# Antibody Fv variants against the molybdopterin synthase sulfur carrier subunit

Target, the molybdopterin synthase sulfur carrier subunit: MIKVLFFASYRDRLGCDQLEVDAGVATVAALKEELAQRGELWKTILQDRKTLVAVNQVMTKDSASISDGDEVAFFPPVTGG

Starting Fv, numbered sequentially along each chain: VH: QVQLQESGPGLVKPSETLSLTCTVSGFSKSNRDFHWVRQAPGKGLEWLGVIFSIGITQYNTPFTSRLTISVDTSKNQFSLKLSSVTAADTAVYYCARLGGWPGSHWGQGTLVTVSS VL: EIVLTQSPDFQSVTPKEKVTITCRASQSVLNNLHWYQQKPDQSPKLLIKHASTLESGIPSRFSGSGSGTDFTLTINSLEAEDAATYYCQQDLDSLVTFGQGTKLEIK

Folding the sequences together gives this model.
Amino acid sequence: MIKVLFFASYRDRLGCDQLEVDAGVATVAALKEELAQRGELWKTILQDRKTLVAVNQVMTKDSASISDGDEVAFFPPVTGG
Amino acid sequence: QVQLQESGPGLVKPSETLSLTCTVSGFSKSNRDFHWVRQAPGKGLEWLGVIFSIGITQYNTPFTSRLTISVDTSKNQFSLKLSSVTAADTAVYYCARLGGWPGSHWGQGTLVTVSS
Amino acid sequence: EIVLTQSPDFQSVTPKEKVTITCRASQSVLNNLHWYQQKPDQSPKLLIKHASTLESGIPSRFSGSGSGTDFTLTINSLEAEDAATYYCQQDLDSLVTFGQGTKLEIK
């Protein structure tokens, strides 16, 4: 299982601070595609190119590999960036 | 129920480091983002930065060279250090959980005076 | 940086009046705009979340409206206890900003 965390306004808008996803997804990009199927708001947040991601507490990119037991966190972007 | 309480010295000398701790109670182990906000006497609210429960931080741009926010998960505490302080850093400092879900929570605030 | 500009900075008000405070964002924040009330020597208190949703325990005389860049806080029939400073706050991005504040005083 992969643990997914949502912070700041993403947590607030989704009404969700965490969930678990089957370890069948191999990358952050694949995880985003799976989560986007949960609804239009999920799609909007996760397909926003400005969305920041961390894997196991390290900021990274959508191309990053993920595996069973990993923790993936999604954040809104920093203003001015 | 989430409760936050600021602690630390109320008086700091110019050029030294302001150091504060926020103790959180009623906190679940789920992800949390905790903020520091300050208010100079008679002035408005100024956001300083946020720490996410996993240790990642983001700071307001004017403070990036002087501000450090850290977390001690074993004590349910997070800390603020602001280096090289001047009289302009005199303010009430709040720790807070911001946002509307599941709710907004603020500490009572602690006044820090920067004076010789 | 997303700048929030409130209007007016200060207003002297009479009980039972309808009071309107505006907040303008320098760029769209969608509905990620919240309103706080702060009384002297107290911490800010959340009134309205996501532009228009009343926080639990807040009197129904408070309401919020707007989206994008223009937002309004309304106090429909002012009570004496509503004398305070009001702030808008946005959190569209990880970087939070507050408006400069609007102080309401009772005549």
């Amino acid at each position: 299982m992969i643990k997914v965390l949502f912070f700041a306004s993403y947590r607030d808008r989704l009404g969700c601070d965490q969930l678990e996803v089957d370890a069948g997804v191999a990358t952050v990009a694949a995880l985003k595609e799976e989560l986007a199927q949960r609804g239009e708001l999920w799609k909007t947040i996760l397909q926003d190119r400005k969305t920041l991601v961390a894997v196991n507490q390290v900021m990274t990119k959508d191309s990053a590999s993920i595996s069973d037991g990993d923790e993936v966190a999604f954040f809104p972007p920093v203003t001015g960036g | 129920q989430v409760q936050l309480q600021e602690s630390g010295p109320g008086l700091v000398k110019p050029s030294e480091t302001l150091s504060l701790t926020c103790t959180v109670s009623g906190f679940s182990k789920s992800n949390r983002d905790f903020h520091w906000v300050r208010q100079a006497p008679g002035k408005g609210l100024e956001w300083l930065g946020v720490i996410f429960s996993i240790g990642i931080t983001q700071y307001n741009t004017p403070f990036t060279s002087r501000l450090t926010i850290s977390v001690d998960t074993s004590k349910n505490q997070f800390s603020l250090k602001l280096s090289s302080v001047t009289a302009a850093d005199t303010a009430v400092y709040y720790c807070a959980r911001l946002g509307g879900w599941p709710g907004s929570h603020w500490g009572q605030g602690t006044l820090v005076t920067v004076s010789s | 940086e997303i700048v929030l500009t409130q209007s007016p900075d200060f207003q002297s008000v009479t009980p039972k009046e309808k009071v309107t405070i505006t907040c303008r964002a320098s760029q769209s924040v969608l509905n990620n705009l919240h309103w706080y009330q702060q009384k002297p020597d107290q911490s800010p208190k959340l009134l309205i979340k996501h532009a228009s949703t009343l926080e639990s325990g807040i009197p129904s005389r408070f309401s919020g409206s707007g989206s994008g860049t223009d937002f309004t806080l309304t106090i429909n029939s002012l009570e004496a206890e509503d004398a305070a400073t009001y702030y808008c706050q946005q959190d569209l991005d990880s970087l939070v900003t507050f408006g400069q504040g609007t102080k309401l005083e009772i005549k």

All structures and binding effects are predicted, not measured, and may be mistaken.

1. Per the model, VH D33G with VH S53Q probably impairs recognition of the target severely. VH D33 forms a salt bridge with target R11 and rests against A8, while VH S53 only grazes target F7. The variant cannot be placed reliably on the target. Losing the charge pair is a plausible cause, though the larger glutamine may contribute.

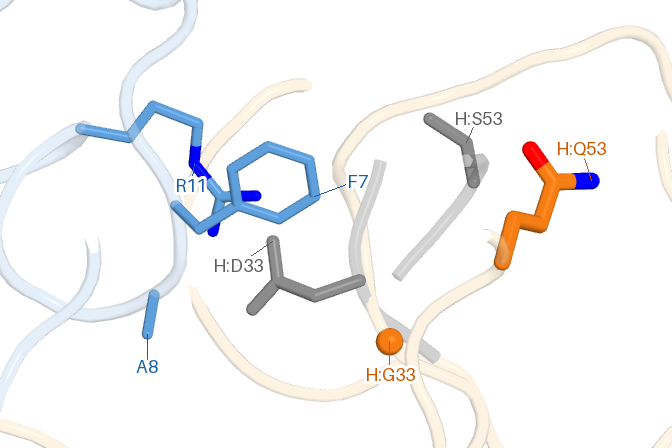
VH D33G and VH S53Q, with old side chains in gray, new ones in orange and target F7, A8 and R11 in blue. Each close-up shows one of several predicted models, with close polar atoms joined by dashes; the text counts only contacts that most of the models share.

2. If you make VH D33W and VL N32D, predicted binding goes down sharply. Tryptophan replaces the acid facing target R11 with a bulky neutral ring. VL N32 lies against target R13, where an aspartate could in principle pair, but no dependable binding geometry emerges to show this.

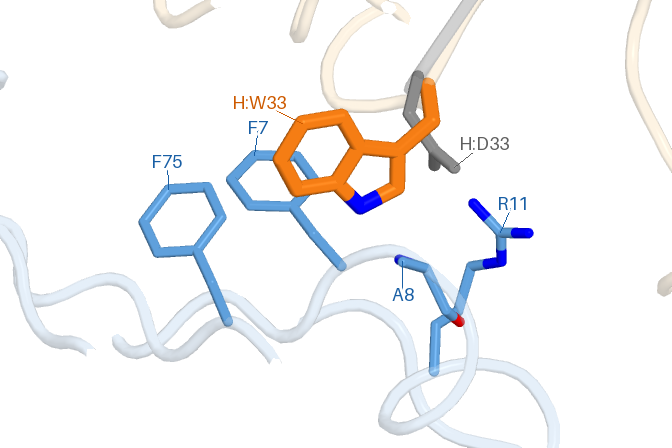
VH D33W, overlaid on the starting pose, with target F7, A8, R11 and F75.

3. The modelled interaction between the target and the VH D33F, VH F52V variant suffers badly. Phenylalanine cannot form the salt bridge to target R11, and valine removes a ring that lies against target F7 and F75. The new contacts are uncertain. All three variants lacking VH D33 fare poorly, which suggests the acid matters, although each has a second substitution.

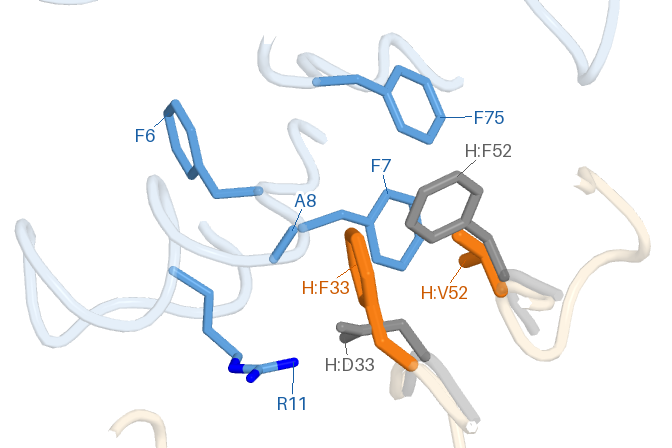
VH D33F and VH F52V, overlaid on the starting pose, with target F6, F7, A8, R11 and F75.

4. With VH Q58F and VL L92I, predicted binding comes out much stronger than for the starting design. VH Q58 touches only target V78, whereas phenylalanine also reaches L52 and F75. VL I92 loses leucine's backbone hydrogen bond to target S9 and merely brushes the surface. Covering the hydrophobic patch therefore seems the likelier source of the gain. Both substitutions are carried forward.

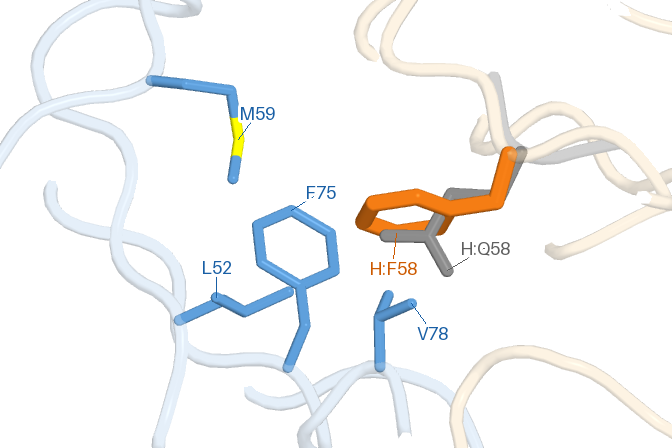
VH Q58F with target L52, M59, F75 and V78.

5. With VH F52V and VL Q27L, the binder's predicted hold on the target is essentially unchanged from the best design so far. Valine keeps contact with target F7 and F75 but loses A8, and either residue at VL 27 only skims target T79. This tolerance points to VH D33F as the main liability in variant 3. Neither substitution is kept.

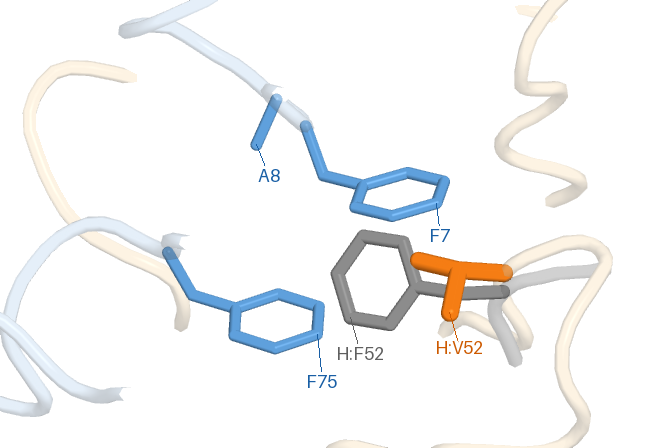
VH F52V with target F7, A8 and F75.

6. Per the model, VH F58L with VL D93E probably impairs recognition. Leucine retains target V78 but no longer reaches L52 or F75. The longer glutamate keeps a hydrogen bond to target T79 but loses those to the backbone of V78 and T79. Either the reduced hydrophobic cover or the lost bonds could explain the decline.

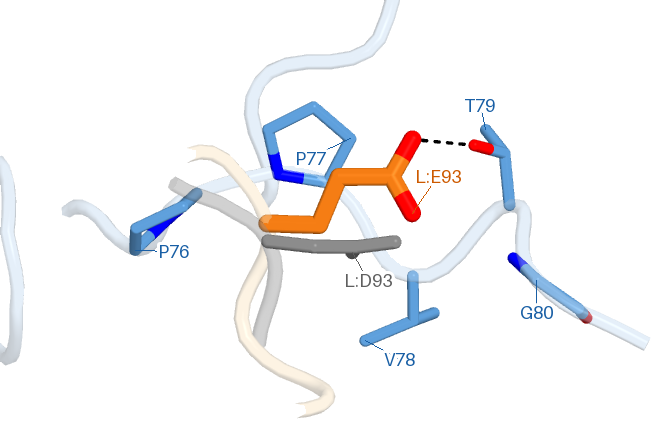
VL D93E with target P76 through G80.

7. If you make VL N32D and VL S94F, expected binding goes down steeply, and the model finds no convincing arrangement. VL S94 hydrogen-bonds to the backbone of target P76 and P77, where a phenyl ring may be too large. VL N32D has now featured in two large losses despite the nearby target R13, though never alone.

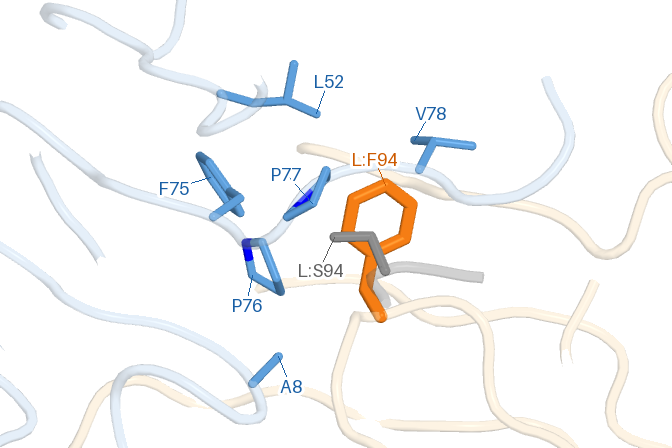
VL S94F with target A8, L52 and F75 through V78.

8. The computed interaction between the target and the VH N31M, VH I56L variant suffers. VH N31 sits against target L5, F7 and D17 and hydrogen-bonds to F6, D17 and R11, while methionine makes no lasting contact. Leucine at VH 56 still meets target M59 and F75, so the loss more likely comes from removing the asparagine.

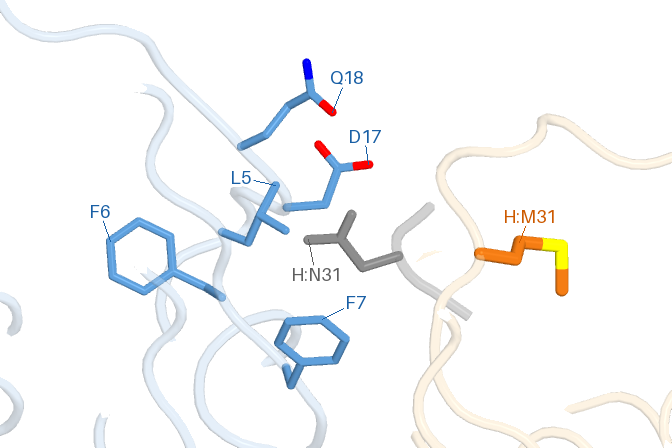
VH N31M with target L5, F6, F7, D17 and Q18.

9. With VH N31M and VH I54Q, predicted binding comes out weaker than for the best design so far. Methionine again disengages, and new contacts from VH R32 to target F7 and Q18 apparently do not compensate. Glutamine at VH 54 keeps target Q57 but trades F7 for L5, taking a hydrophobic partner away from that ring.

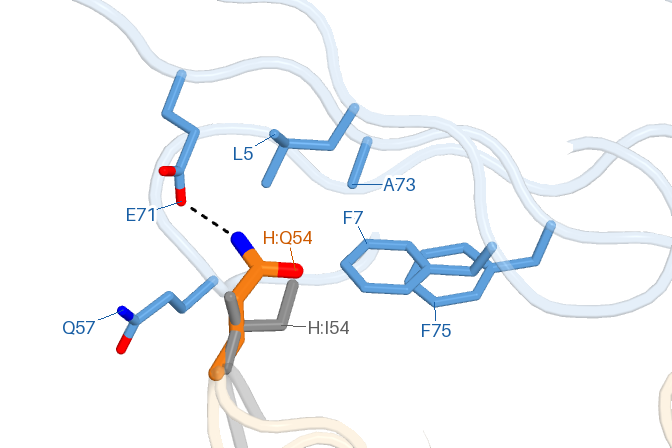
VH I54Q with target L5, F7, Q57, E71, A73 and F75.

10. With VH F52I and VH I56T, the modelled hold on the target loosens greatly. Isoleucine at VH 52 keeps target F7 and F75, much as the tolerated valine does. VH I56 covers target M59 and F75, whereas the smaller, polar threonine scarcely reaches F75. Uncovering this hydrophobic surface is the more probable cause.

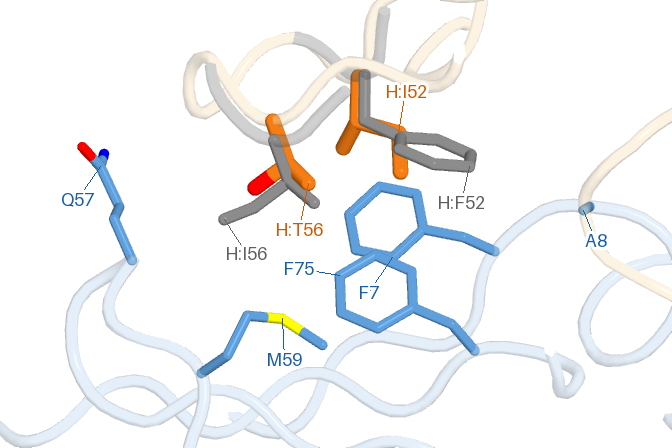
VH F52I and VH I56T with target F7, A8, Q57, M59 and F75.

11. Per the model, VH N31D with VL D93P probably impairs recognition severely. Aspartate at VH 31 keeps none of asparagine's contacts, perhaps because target D17 repels it. Proline at VL 93 leans on target T79 and G80 but gives up the hydrogen bonds to V78 and T79. The two effects cannot be separated.

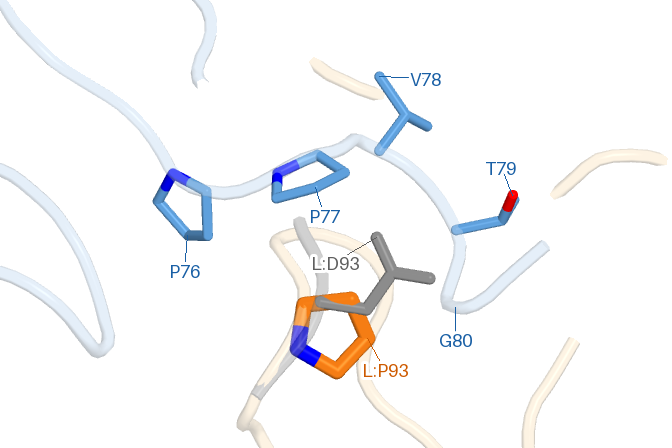
VL D93P with target P76 through G80.

12. If you make VL N32L and VL D93S, predicted binding goes up. Leucine stays against target R13 and may suit the aliphatic part of that side chain. Serine exchanges aspartate's bonds to target V78 and T79 for one to the P77 backbone. VH N31 also loses several contacts, so the contacts do not clearly explain the gain. Both substitutions are carried forward.

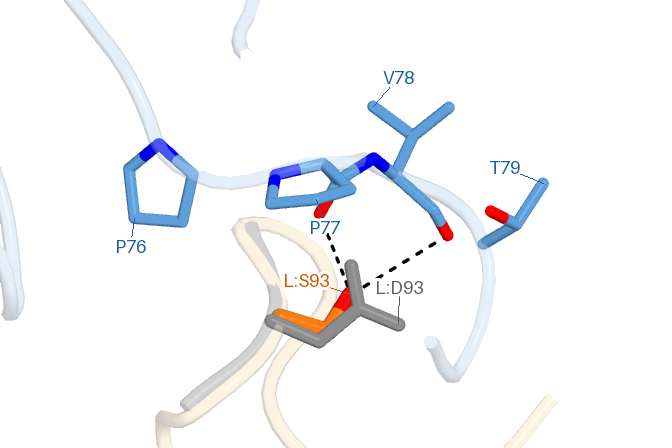
VL D93S with target P76 through T79.

13. The predicted interaction between the target and the VH F52I, VH G100K variant is largely unaffected. Isoleucine keeps target F7 and F75 and loses A8. Lysine lies along target D12 and bonds to it through its own backbone, where glycine hardly makes contact. Unless the effects cancel, VH F52I is tolerated, further implicating VH I56T in variant 10. Neither substitution is kept.

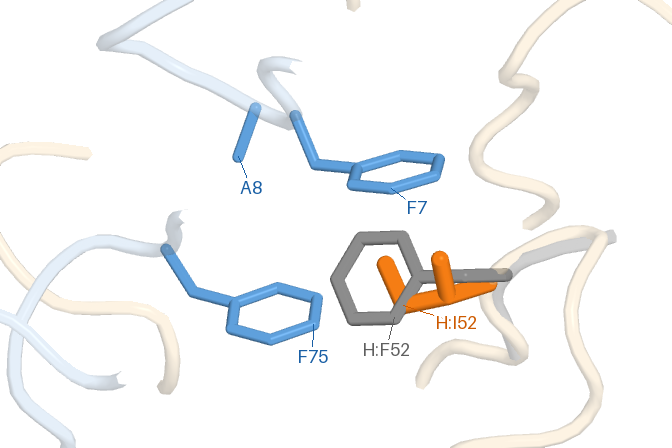
VH F52I with target F7, A8 and F75.

14. With VL S93I and VL L95W, computed binding comes out weaker than for the best design so far. Isoleucine spreads over target P77 through G80 but lacks serine's hydrogen bond. Tryptophan, like leucine, reaches only target V78. VH F58 loses target F75, suggesting that the added bulk disturbs neighboring packing.

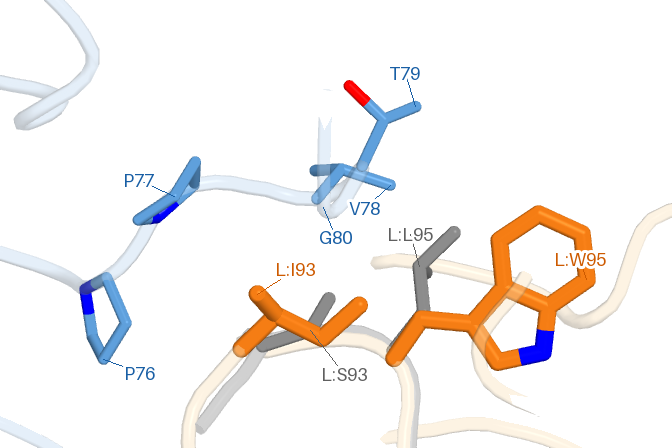
VL S93I and VL L95W with target P76 through G80.

15. With VH R32Y and VL S94N, the predicted hold on the target loosens markedly. VH R32 rests on target L5 and F7 and hydrogen-bonds to Q18, while tyrosine only grazes F7 and R11. Asparagine preserves serine's bonds to target P76 and P77. The missing arginine may be the larger cost, although VL S93 also loses its bond to target P77, and VH F58 its contact with target F75.

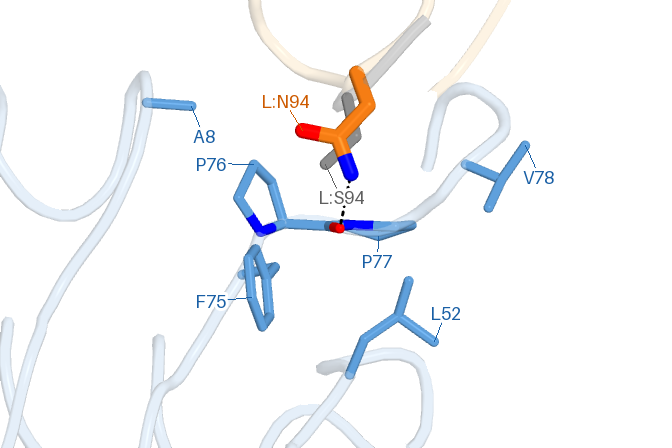
VL S94N with target A8, L52 and F75 through V78.

16. Per the model, VL S94V with VL V96L probably enhances recognition. Valine at VL 94 gives up the hydrogen bond to target P76, keeps the backbone pairing with P77 and nestles against P76 and V78. A compact hydrophobic residue seems to suit this nonpolar loop. VL 96 makes no stable contact before or after, but could act indirectly. Both substitutions are kept.

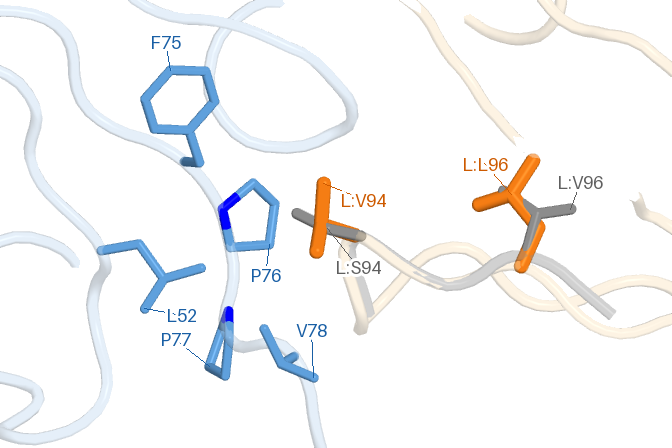
VL S94V and VL V96L with target L52 and F75 through V78.

Variant 16 is the best overall, with predicted binding far stronger than at the start. It carries VH Q58F and VL N32L, L92I, D93S, S94V and V96L: VH: QVQLQESGPGLVKPSETLSLTCTVSGFSKSNRDFHWVRQAPGKGLEWLGVIFSIGITFYNTPFTSRLTISVDTSKNQFSLKLSSVTAADTAVYYCARLGGWPGSHWGQGTLVTVSS VL: EIVLTQSPDFQSVTPKEKVTITCRASQSVLNLLHWYQQKPDQSPKLLIKHASTLESGIPSRFSGSGSGTDFTLTINSLEAEDAATYYCQQDISVLLTFGQGTKLEIK

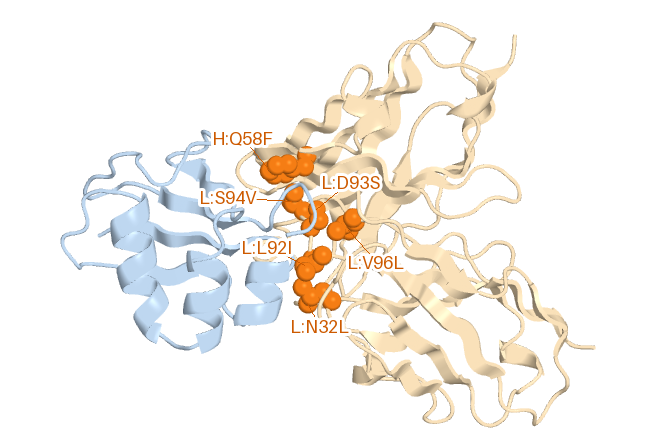
The final complex, with the target in pale blue, the binder in pale orange and the substituted side chains as orange spheres.

The predictions favor hydrophobic cover of target F7, L52, M59, F75 and V78 by CDR-H2: phenylalanine at VH 58 and isoleucines at VH 54 and 56, with phenylalanine, valine or isoleucine at VH 52. In CDR-H1 they favor VH D33 paired with target R11, alongside VH N31 and R32. Along the target's P76 to G80 loop they favor small residues, a hydrogen-bonding serine at VL 93 and valine at VL 94. Beside target R13 they favor leucine at VL 32.

They disfavor removing the VH 33 acid, polar residues at VH 54 or 56, aspartate at VH 31 or VL 32, and added bulk at VL 93 to 95. Every variant pairs two substitutions, so each single-position preference remains an inference.